# Shaping a nanobody against a helical face of a histidine kinase

A histidine sat near one end of the binding site, on a helix that ran past small and polar side chains to a leucine and two phenylalanines. This surface belonged to a histidine kinase from Pseudomonadota, possibly just one domain of it, and the binder was a nanobody.

Target sequence: MTPATREALDQLARELHDRAGQDLTAAILDLEFFRGQVIHEEDLSQLLAALRRTLEQVREATQTLRQLAK

Starting nanobody: EVQLQASGGGLVQAGGSLRLSCAASGSDFRILAAAWYRQSPGKERELVAKSTTRFSSEADSVKGRFTISNDAAKNTVDLQMNSLKPEDTAVYYCNAAVYILDDDDDDQARVWGQGTQVTVSS

The predicted pose of the binder on its target:
Amino acid sequence: MTPATREALDQLARELHDRAGQDLTAAILDLEFFRGQVIHEEDLSQLLAALRRTLEQVREATQTLRQLAK
Amino acid sequence: EVQLQASGGGLVQAGGSLRLSCAASGSDFRILAAAWYRQSPGKERELVAKSTTRFSSEADSVKGRFTISNDAAKNTVDLQMNSLKPEDTAVYYCNAAVYILDDDDDDQARVWGQGTQVTVSS
Repeated sequence: MTPATREALDQLARELHDRAGQDLTAAILDLEFFRGQVIHEEDLSQLLAALRRTLEQVREATQTLRQLAK
Repeated sequence: EVQLQASGGGLVQAGGSLRLSCAASGSDFRILAAAWYRQSPGKERELVAKSTTRFSSEADSVKGRFTISNDAAKNTVDLQMNSLKPEDTAVYYCNAAVYILDDDDDDQARVWGQGTQVTVSS
């Protein structure tokens, strides 16, 4: 892997984490804001679990990209 | 690392106003949610107001008198308190959920500020 390719992958990983990760986290916090108000608690909990699992997948992908950039 | 500093407390007459500010410091973070709590001596801490980047609400006991607001550019979460009553006397605490940029391993934290005293005289 060239130094230029490593730098590009590291930049992409940073952008993915800072944008997608932040946006997904904000959406989860919006859902938690409405906990117990609009939807049944069981349904809200299922949605939160799905969103947290998706966020974990994004974090794992960014870690993989950063490792490839090394 | 993110730290919160609450300020703006003090002594005010009933019917007066105060603005509390919770300033976040550190580099490379975003505030995604926040809350203000209060605690009077001998009582449990209670939620006063909460917000995300898009939504806010205030507890029924202060609705119409208190307003929470976020200022992402200044990294502050403020509580505007109007029509203050002696029963609003308490230590006020702020709390924030932050997203830490450029930190894959520990990118989320919930942080508390130290309390600020509000005293409302009759």

Every structure and outcome here came from computation, and no affinity was measured. Numbering runs sequentially along each chain, without an antibody scheme. The nanobody's three binding loops, CDR1, CDR2 and CDR3, initially covered the target from Arg14 to Phe34. Each step made several nanobody replacements together and was compared with the incumbent, the best design so far.

## Step 1: Tyr99Ser, Asp102Glu, Asp104Leu, Arg110Ser

In CDR3, Tyr99 lay along the target's His17, Gly21, Gln22 and Thr25, hydrogen-bonding to His17. Asp102 formed a salt bridge with the target's Arg14, while Asp104 and Arg110 only grazed the surface.

Predicted binding weakened relative to the starting design. Ser99 reached only Gln22, Glu102 lost the salt bridge, and CDR1 lost contacts too. Glycine leaves a hollow on a helix, which a ring probably covered better than serine could.

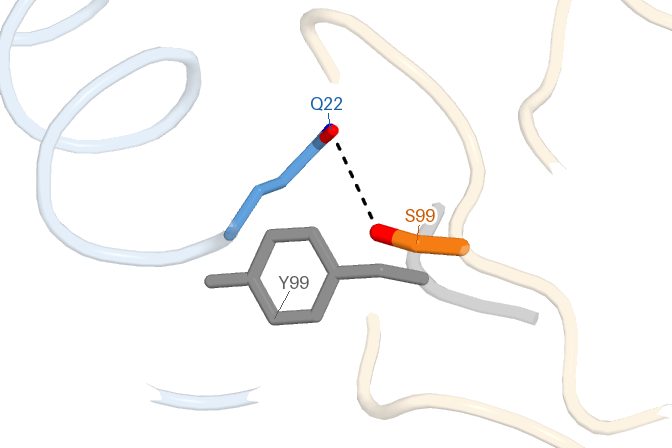
Tyr99Ser beside the target's Gln22, with the old side chain gray, the new one orange and target residues blue. The close-ups each come from a single predicted structure, whose polar contacts are dashed; the text goes by what most predictions agree on, which may be fewer bonds.

## Step 2: Ser57Lys, Asp104Pro, Gln108Glu, Ala109Val

Ser57 in CDR2 brushed the target's Phe33. In CDR3, Asp104 brushed His17, Gln108 rested on Thr25, and Ala109 had no lasting contact.

Modeled binding improved, and this variant became the incumbent. Lys57 lay against the target's Phe33 and hydrogen-bonded to Gln37, while Pro104 settled on Ala13, Arg14 and His17. Tyr99 and Ile100 also gained hydrogen bonds. Lysine's reach and proline's stiffening of the loop may both have helped.

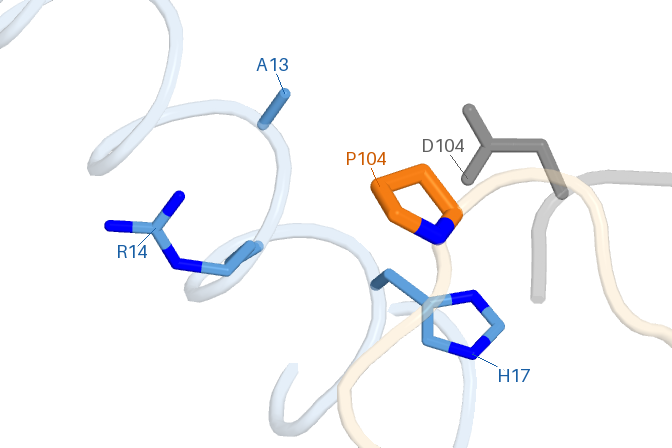
Asp104Pro with the target's Ala13, Arg14 and His17.

## Step 3: Leu32Val, Phe55Val, Tyr99Leu, Leu101Ile

Leu32 in CDR1 nestled among the target's Gln22, Thr25, Ala26 and Leu29. Phe55 in CDR2 covered a patch including Asp30, Phe33 and Phe34. Tyr99 lay over Gly21, and Leu101 touched Asp18.

These replacements made predicted binding much weaker, with no reliable pose to inspect. Shrinking three broadly contacting side chains at once plausibly removed too much buried surface.

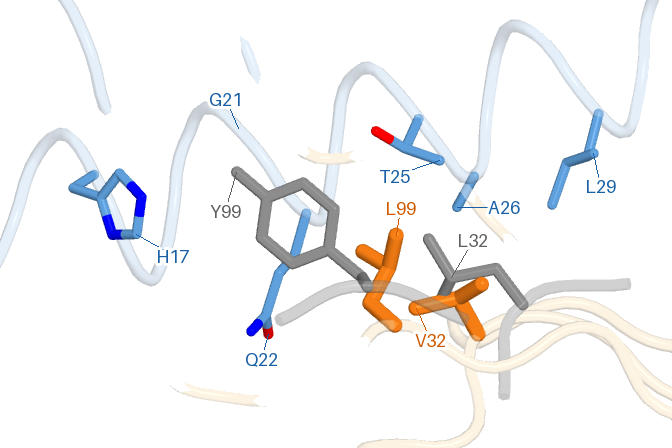
Tyr99Leu and Leu32Val with the target's His17, Gly21, Gln22, Thr25, Ala26 and Leu29.

## Step 4: Leu32Tyr, Thr52Val, Thr53His, Leu101Arg

Leu32 occupied the middle of the site. In CDR2, Thr52 hydrogen-bonded to the target's Asp30 and touched Leu29 and Phe33, while Thr53 skimmed Ala26. Leu101 met Asp18.

The calculation suggested far poorer binding and gave no trustworthy complex. Valine resembles threonine but lacks its hydroxyl, and tyrosine may have crowded the leucine's place, though neither explanation could be checked.

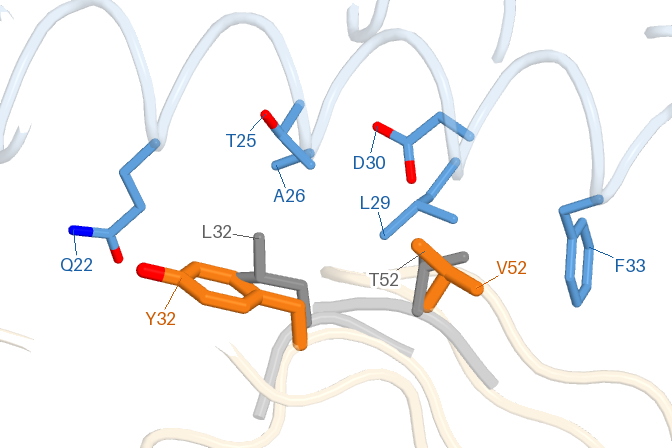
Leu32Tyr and Thr52Val overlaid on the incumbent's pose, with the target's Gln22, Thr25, Ala26, Leu29, Asp30 and Phe33.

## Step 5: Arg30Gln, Lys50Arg, Tyr99Thr, Asp103Gly

Arg30 in CDR1 leaned on the target's Gln22. Lys50 in CDR2 lay against Phe33 and hydrogen-bonded to its backbone. Tyr99 and the backbone of Asp103 both bonded to His17.

When modeled, the complex was greatly destabilized. Arg50 and Gly103 preserved their predecessors' contacts, and Gln30 hydrogen-bonded to the target's Gln22. Thr99, however, touched only Gln22, and neighboring contacts with Asp18 disappeared. The missing ring was the likeliest cause.

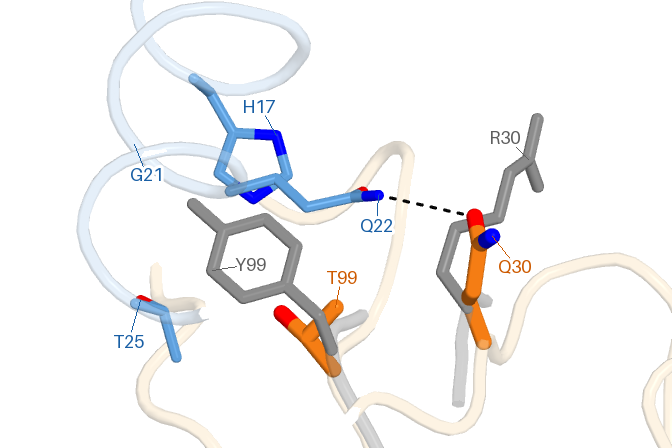
Tyr99Thr and Arg30Gln with the target's His17, Gly21, Gln22 and Thr25.

## Step 6: Phe55Leu, Lys57Phe, Leu101Ile, Asp102Tyr

Phe55 covered the target's phenylalanine pair and reached Asp43 and Gln46, while Lys57 bonded to Gln37. Leu101 and Asp102 both met Asp18, the latter through its backbone.

Predicted binding fell far below the incumbent's. Leu55 kept the central contacts but lost the outer ones, Phe57 could not bond to Gln37, and Ile101 made only glancing contact. Tyr102 removed a close pairing of negative charges with Asp18, but any relief was apparently outweighed.

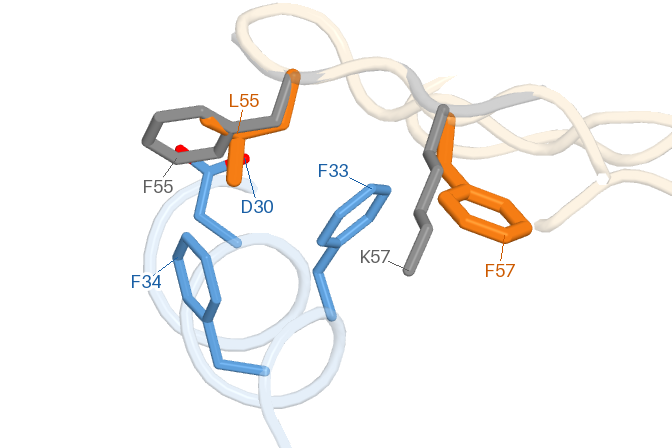
Phe55Leu and Lys57Phe with the target's Asp30, Phe33 and Phe34.

## Step 7: Arg30Leu, Lys57Met, Tyr99Thr, Glu108Tyr

Arg30 and Tyr99 shared the target's Gln22, Lys57 spanned Phe33 and Gln37, and Glu108 touched Thr25.

Expected binding was reduced. Tyr108 added contact with the target's Leu29 and a hydrogen bond to its Glu32, but Leu30 and Thr99 made no stable contact, and Met57 lost Gln37. The unchanged Leu32 also lost most of its partners, suggesting that its seating depended on nearby residues such as Tyr99.

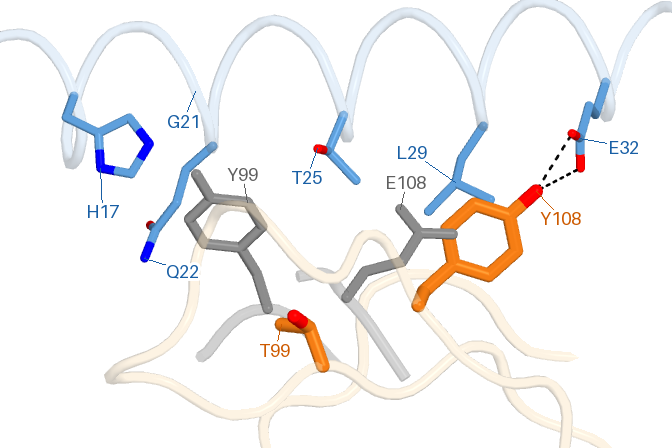
Tyr99Thr and Glu108Tyr with the target's His17, Gly21, Gln22, Thr25, Leu29 and Glu32.

## Step 8: Asp28Asn, Arg54Lys, Phe55Tyr, Asp103Glu

Asp28 in CDR1 had no persistent partner. Arg54 formed a salt bridge with the target's Asp30, Phe55 covered Phe33 and Phe34, and Asp103 bonded to His17 through its backbone.

The replacements made predicted binding stronger, giving a new incumbent. Lys54 touched Asp30 without the salt bridge, Tyr55 kept the aromatic contacts, and Glu103 kept the backbone bond. The gains lay elsewhere: Pro104 met the target's Arg66, Asp105 formed a salt bridge with it, and Asp107 reached Arg59. The acidic CDR3 may have settled better against these arginines, though no single replacement could be credited.

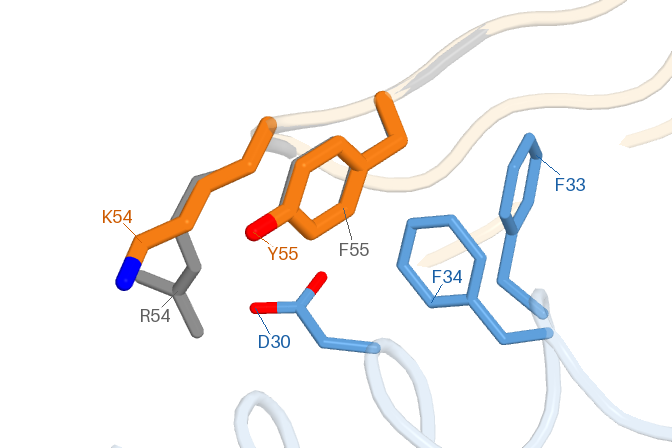
Phe55Tyr and Arg54Lys with the target's Asp30, Phe33 and Phe34.

## Step 9: Lys57Arg, Tyr99Phe, Leu101Phe, Asp107Pro

Lys57 bonded to the target's Gln37, Tyr99 to His17 and Gln22. Leu101 touched Asp18, and Asp107 formed a salt bridge with Arg59.

The model suggested much poorer binding. Phe99 covered the hollow without hydrogen bonds, and Arg57 missed Gln37. Pro107 gave up its salt bridge, while Asp105 and Glu108 lost theirs to Arg66 and Arg59. The extra packing of Phe101 on Gln22 apparently could not offset these polar losses.

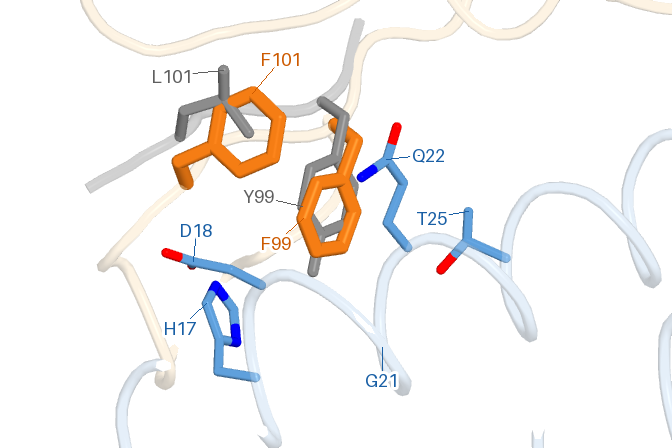
Tyr99Phe and Leu101Phe with the target's His17, Asp18, Gly21, Gln22 and Thr25.

## Step 10: Lys54Arg, Lys57Tyr, Ile100Tyr, Glu103Asp

Lys54 rested on the target's Asp30, and Lys57 on Phe33 while bonding to Gln37. Ile100 and Glu103 held His17 through their backbones.

The modeled complex was destabilized. Arg54 restored the salt bridge to Asp30, and both backbone bonds survived. Yet Tyr57 lost Gln37, and CDR3 lost its salt bridges to Arg59 and Arg66. Those losses seemingly mattered more than the recovered charge pair.

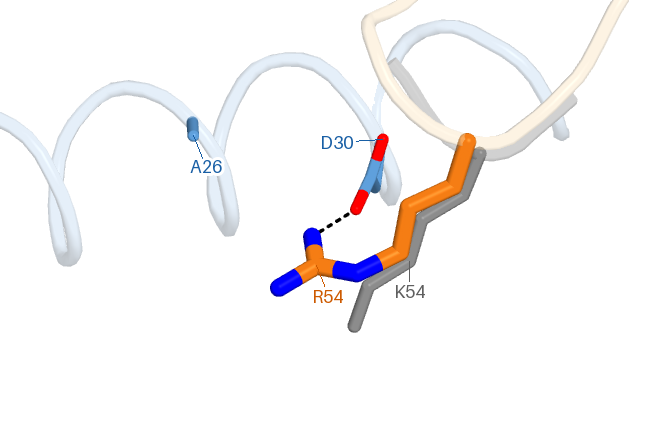
Lys54Arg with the target's Ala26 and Asp30.

## Step 11: Ala33Ser, Lys50Glu, Tyr99Phe, Leu101Val

Ala33 in CDR1 touched the target's Leu29, and Leu101 touched Asp18. Lys50 hydrogen-bonded to the backbone of the target's Phe33, and Tyr99 to His17 and Gln22.

Predicted binding weakened against the incumbent. Ser33 kept its contact, while Val101 only skimmed the surface. Glu50 and Phe99 still packed on the target but lost their hydrogen bonds, probably because neither side chain could act as a donor.

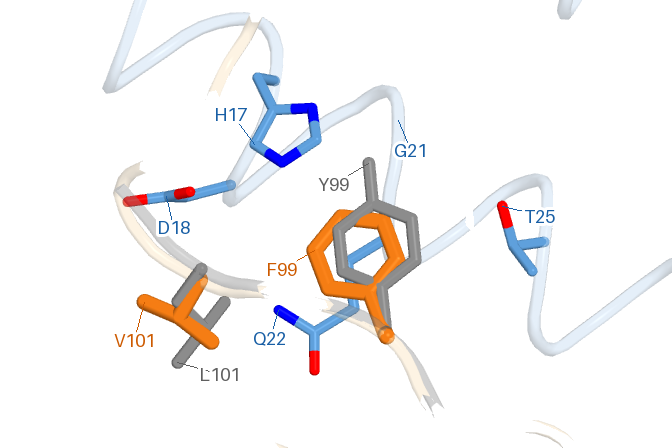
Tyr99Phe and Leu101Val with the target's His17, Asp18, Gly21, Gln22 and Thr25.

## Step 12: Arg30Ser, Tyr55Ser, Tyr99Gln, Asp102Val

Arg30 now only brushed the target's Gln22. Tyr55 covered Phe33 and Phe34, Tyr99 covered Gly21, and Asp102 bonded to Asp18 through its backbone.

Computed binding dropped sharply, and no dependable pose emerged. Removing both rings probably left two separate parts of the helix poorly covered.

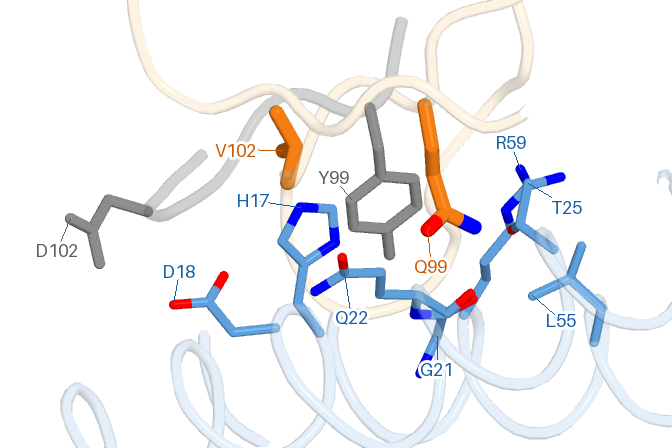
Tyr99Gln and Asp102Val overlaid on the incumbent's pose, with the target's His17, Asp18, Gly21, Gln22, Thr25, Leu55 and Arg59.

## Step 13: Leu32Thr, Lys50Val, Thr52His, Pro104Gln

Leu32 packed between the target's Gln22 and Leu29. Lys50 and Thr52 hydrogen-bonded to Phe33 and Asp30 respectively, and Pro104 touched Arg14, His17 and Arg66.

These replacements made predicted binding far weaker and left the pose uncertain. All three loops had been altered at close contacts, so the loss could not be assigned to one.

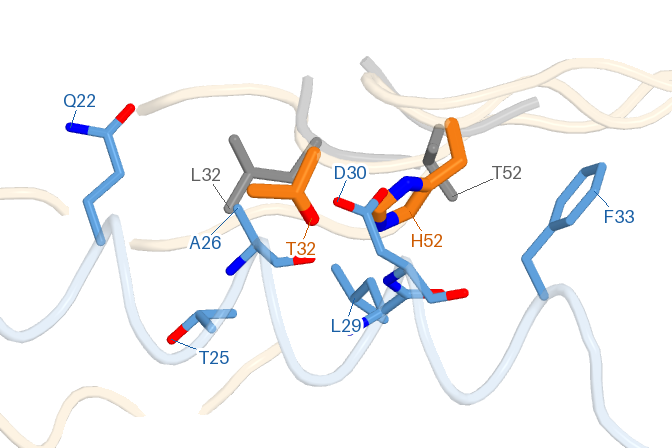
Thr52His and Leu32Thr overlaid on the incumbent's pose, with the target's Gln22, Thr25, Ala26, Leu29, Asp30 and Phe33.

## Step 14: Ala33Ser, Ile100Leu, Leu101Ile, Asp106Lys

Ala33 touched the target's Leu29, Ile100 bonded to His17 through its backbone, Leu101 rested on Asp18, and Asp106 grazed His17.

The calculation suggested better binding, and the variant became the incumbent. Ser33, Leu100 and Lys106 repeated the earlier contacts, and Ile101 touched more lightly, so the contacts did not explain the gain. Ala33Ser and Leu101Ile had both appeared in losing variants, a reminder that a group's outcome need not describe each member.

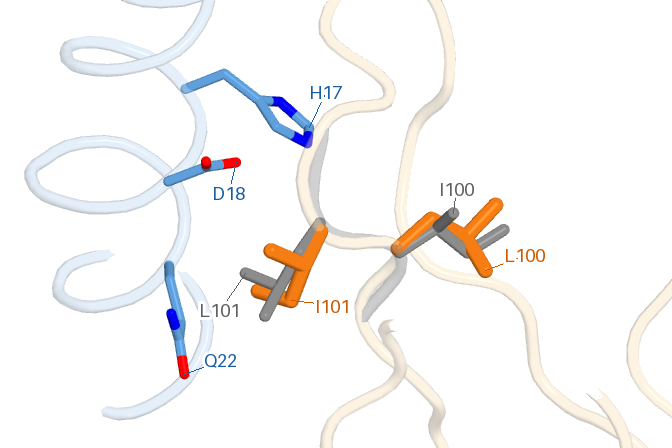
Leu101Ile and Ile100Leu with the target's His17, Asp18 and Gln22.

## Step 15: Arg30Pro, Tyr99Trp, Leu100Arg, Pro104Ile

Arg30 leaned on the target's Gln22, while Tyr99 and Leu100 bonded to His17. Pro104 touched Arg14, His17 and Arg66, and its backbone bonded to Gln63.

In the model, the complex was strongly destabilized. Trp99 covered the hollow and hydrogen-bonded to Asp18 and Gln22, but neither it nor Arg100 bonded to His17. Ile104 lost His17 and Gln63, and Pro30 hardly reached Gln22. A larger ring and the loss of the loop's proline may have shifted CDR3.

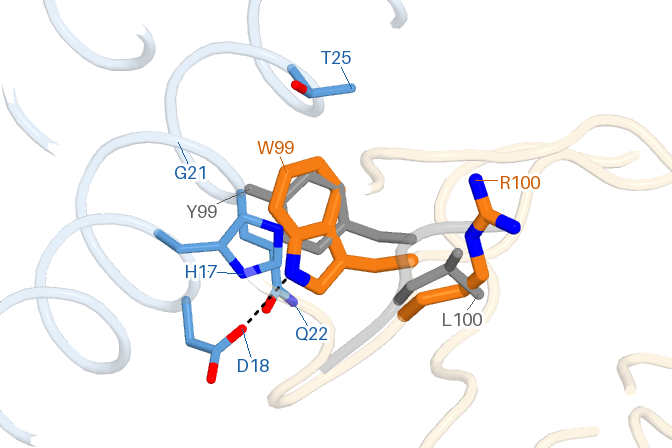
Tyr99Trp and Leu100Arg with the target's His17, Asp18, Gly21, Gln22 and Thr25.

## Step 16: Leu32Phe, Tyr55Trp, Ser56Thr, Lys57Arg

Leu32 sat against the target's Ala26 and its neighbors. Tyr55 covered Asp30, Phe33 and Phe34, Ser56 skimmed Phe33, and Lys57 bonded to Gln37.

Predicted binding was far weaker than the incumbent's. Phe32 kept the leucine's partners, and Arg57 retained the Gln37 bond. However, Trp55 and Lys54 lost the target's Asp30, and Ser33 lost Leu29. The bulkier rings may have held their neighbors away from the helix.

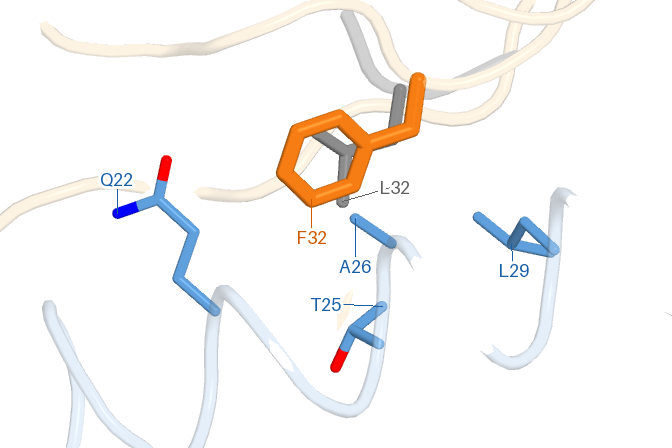
Leu32Phe with the target's Gln22, Thr25, Ala26 and Leu29.

## Step 17: Arg30His, Leu32Gln, Lys50Trp, Glu103Asn

Arg30 and Leu32 both touched the target's Gln22, with Leu32 extending to Leu29. Lys50 bonded to the backbone of Phe33, and the backbone of Glu103 bonded to His17.

Expected binding was greatly reduced, with no credible pose. Polar glutamine in the leucine's place and bulky tryptophan in place of a slender lysine were both plausible causes.

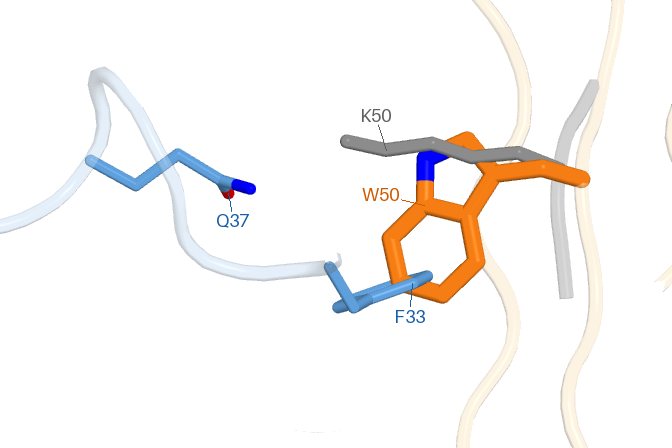
Lys50Trp overlaid on the incumbent's pose, with the target's Phe33 and Gln37.

## What this target wants from a binder

The best design came from step 14 and carried the replacements of steps 2, 8 and 14. Its predicted binding was far better than the starting nanobody's, and its interface was modeled with confidence.

Final nanobody: EVQLQASGGGLVQAGGSLRLSCAASGSNFRILSAAWYRQSPGKERELVAKSTTKYSKEADSVKGRFTISNDAAKNTVDLQMNSLKPEDTAVYYCNAAVYLIDEPDKDEVRVWGQGTQVTVSS

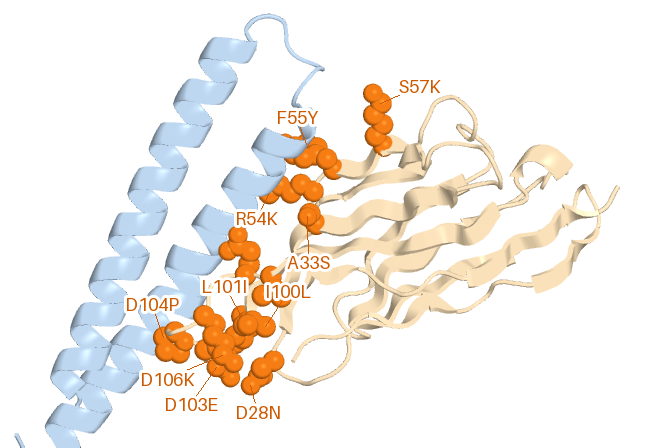
The final complex, with the target pale blue, the nanobody pale orange and side chains that differ from the start as orange spheres.

The predictions favored Tyr99 over the target's Gly21, combining a flat ring with hydrogen bonding to His17, and Leu32 as a medium-sized hydrophobic residue beside Ala26 and Leu29. Every variant replacing either fared worse, although none changed it alone.

Around the target's Asp30, Phe33, Phe34 and Gln37, they favored a small hydroxyl at binder position 52, phenylalanine or tyrosine at 55, and long, slender hydrogen-bond donors at 50 and 57, where lysine appeared in the best design. In CDR3, they favored Pro104, backbone bonds to the target's His17 and Asp18, and acidic residues at 105, 107 and 108 facing Arg59 and Arg66. Positions 33, 54, 100, 101 and 103 accepted conservative changes.

The predictions argued against shrinking the rings at 55 and 99 or enlarging them to tryptophan, changing the size or polarity of Leu32, and trading hydrogen bonds or CDR3 salt bridges for packing alone.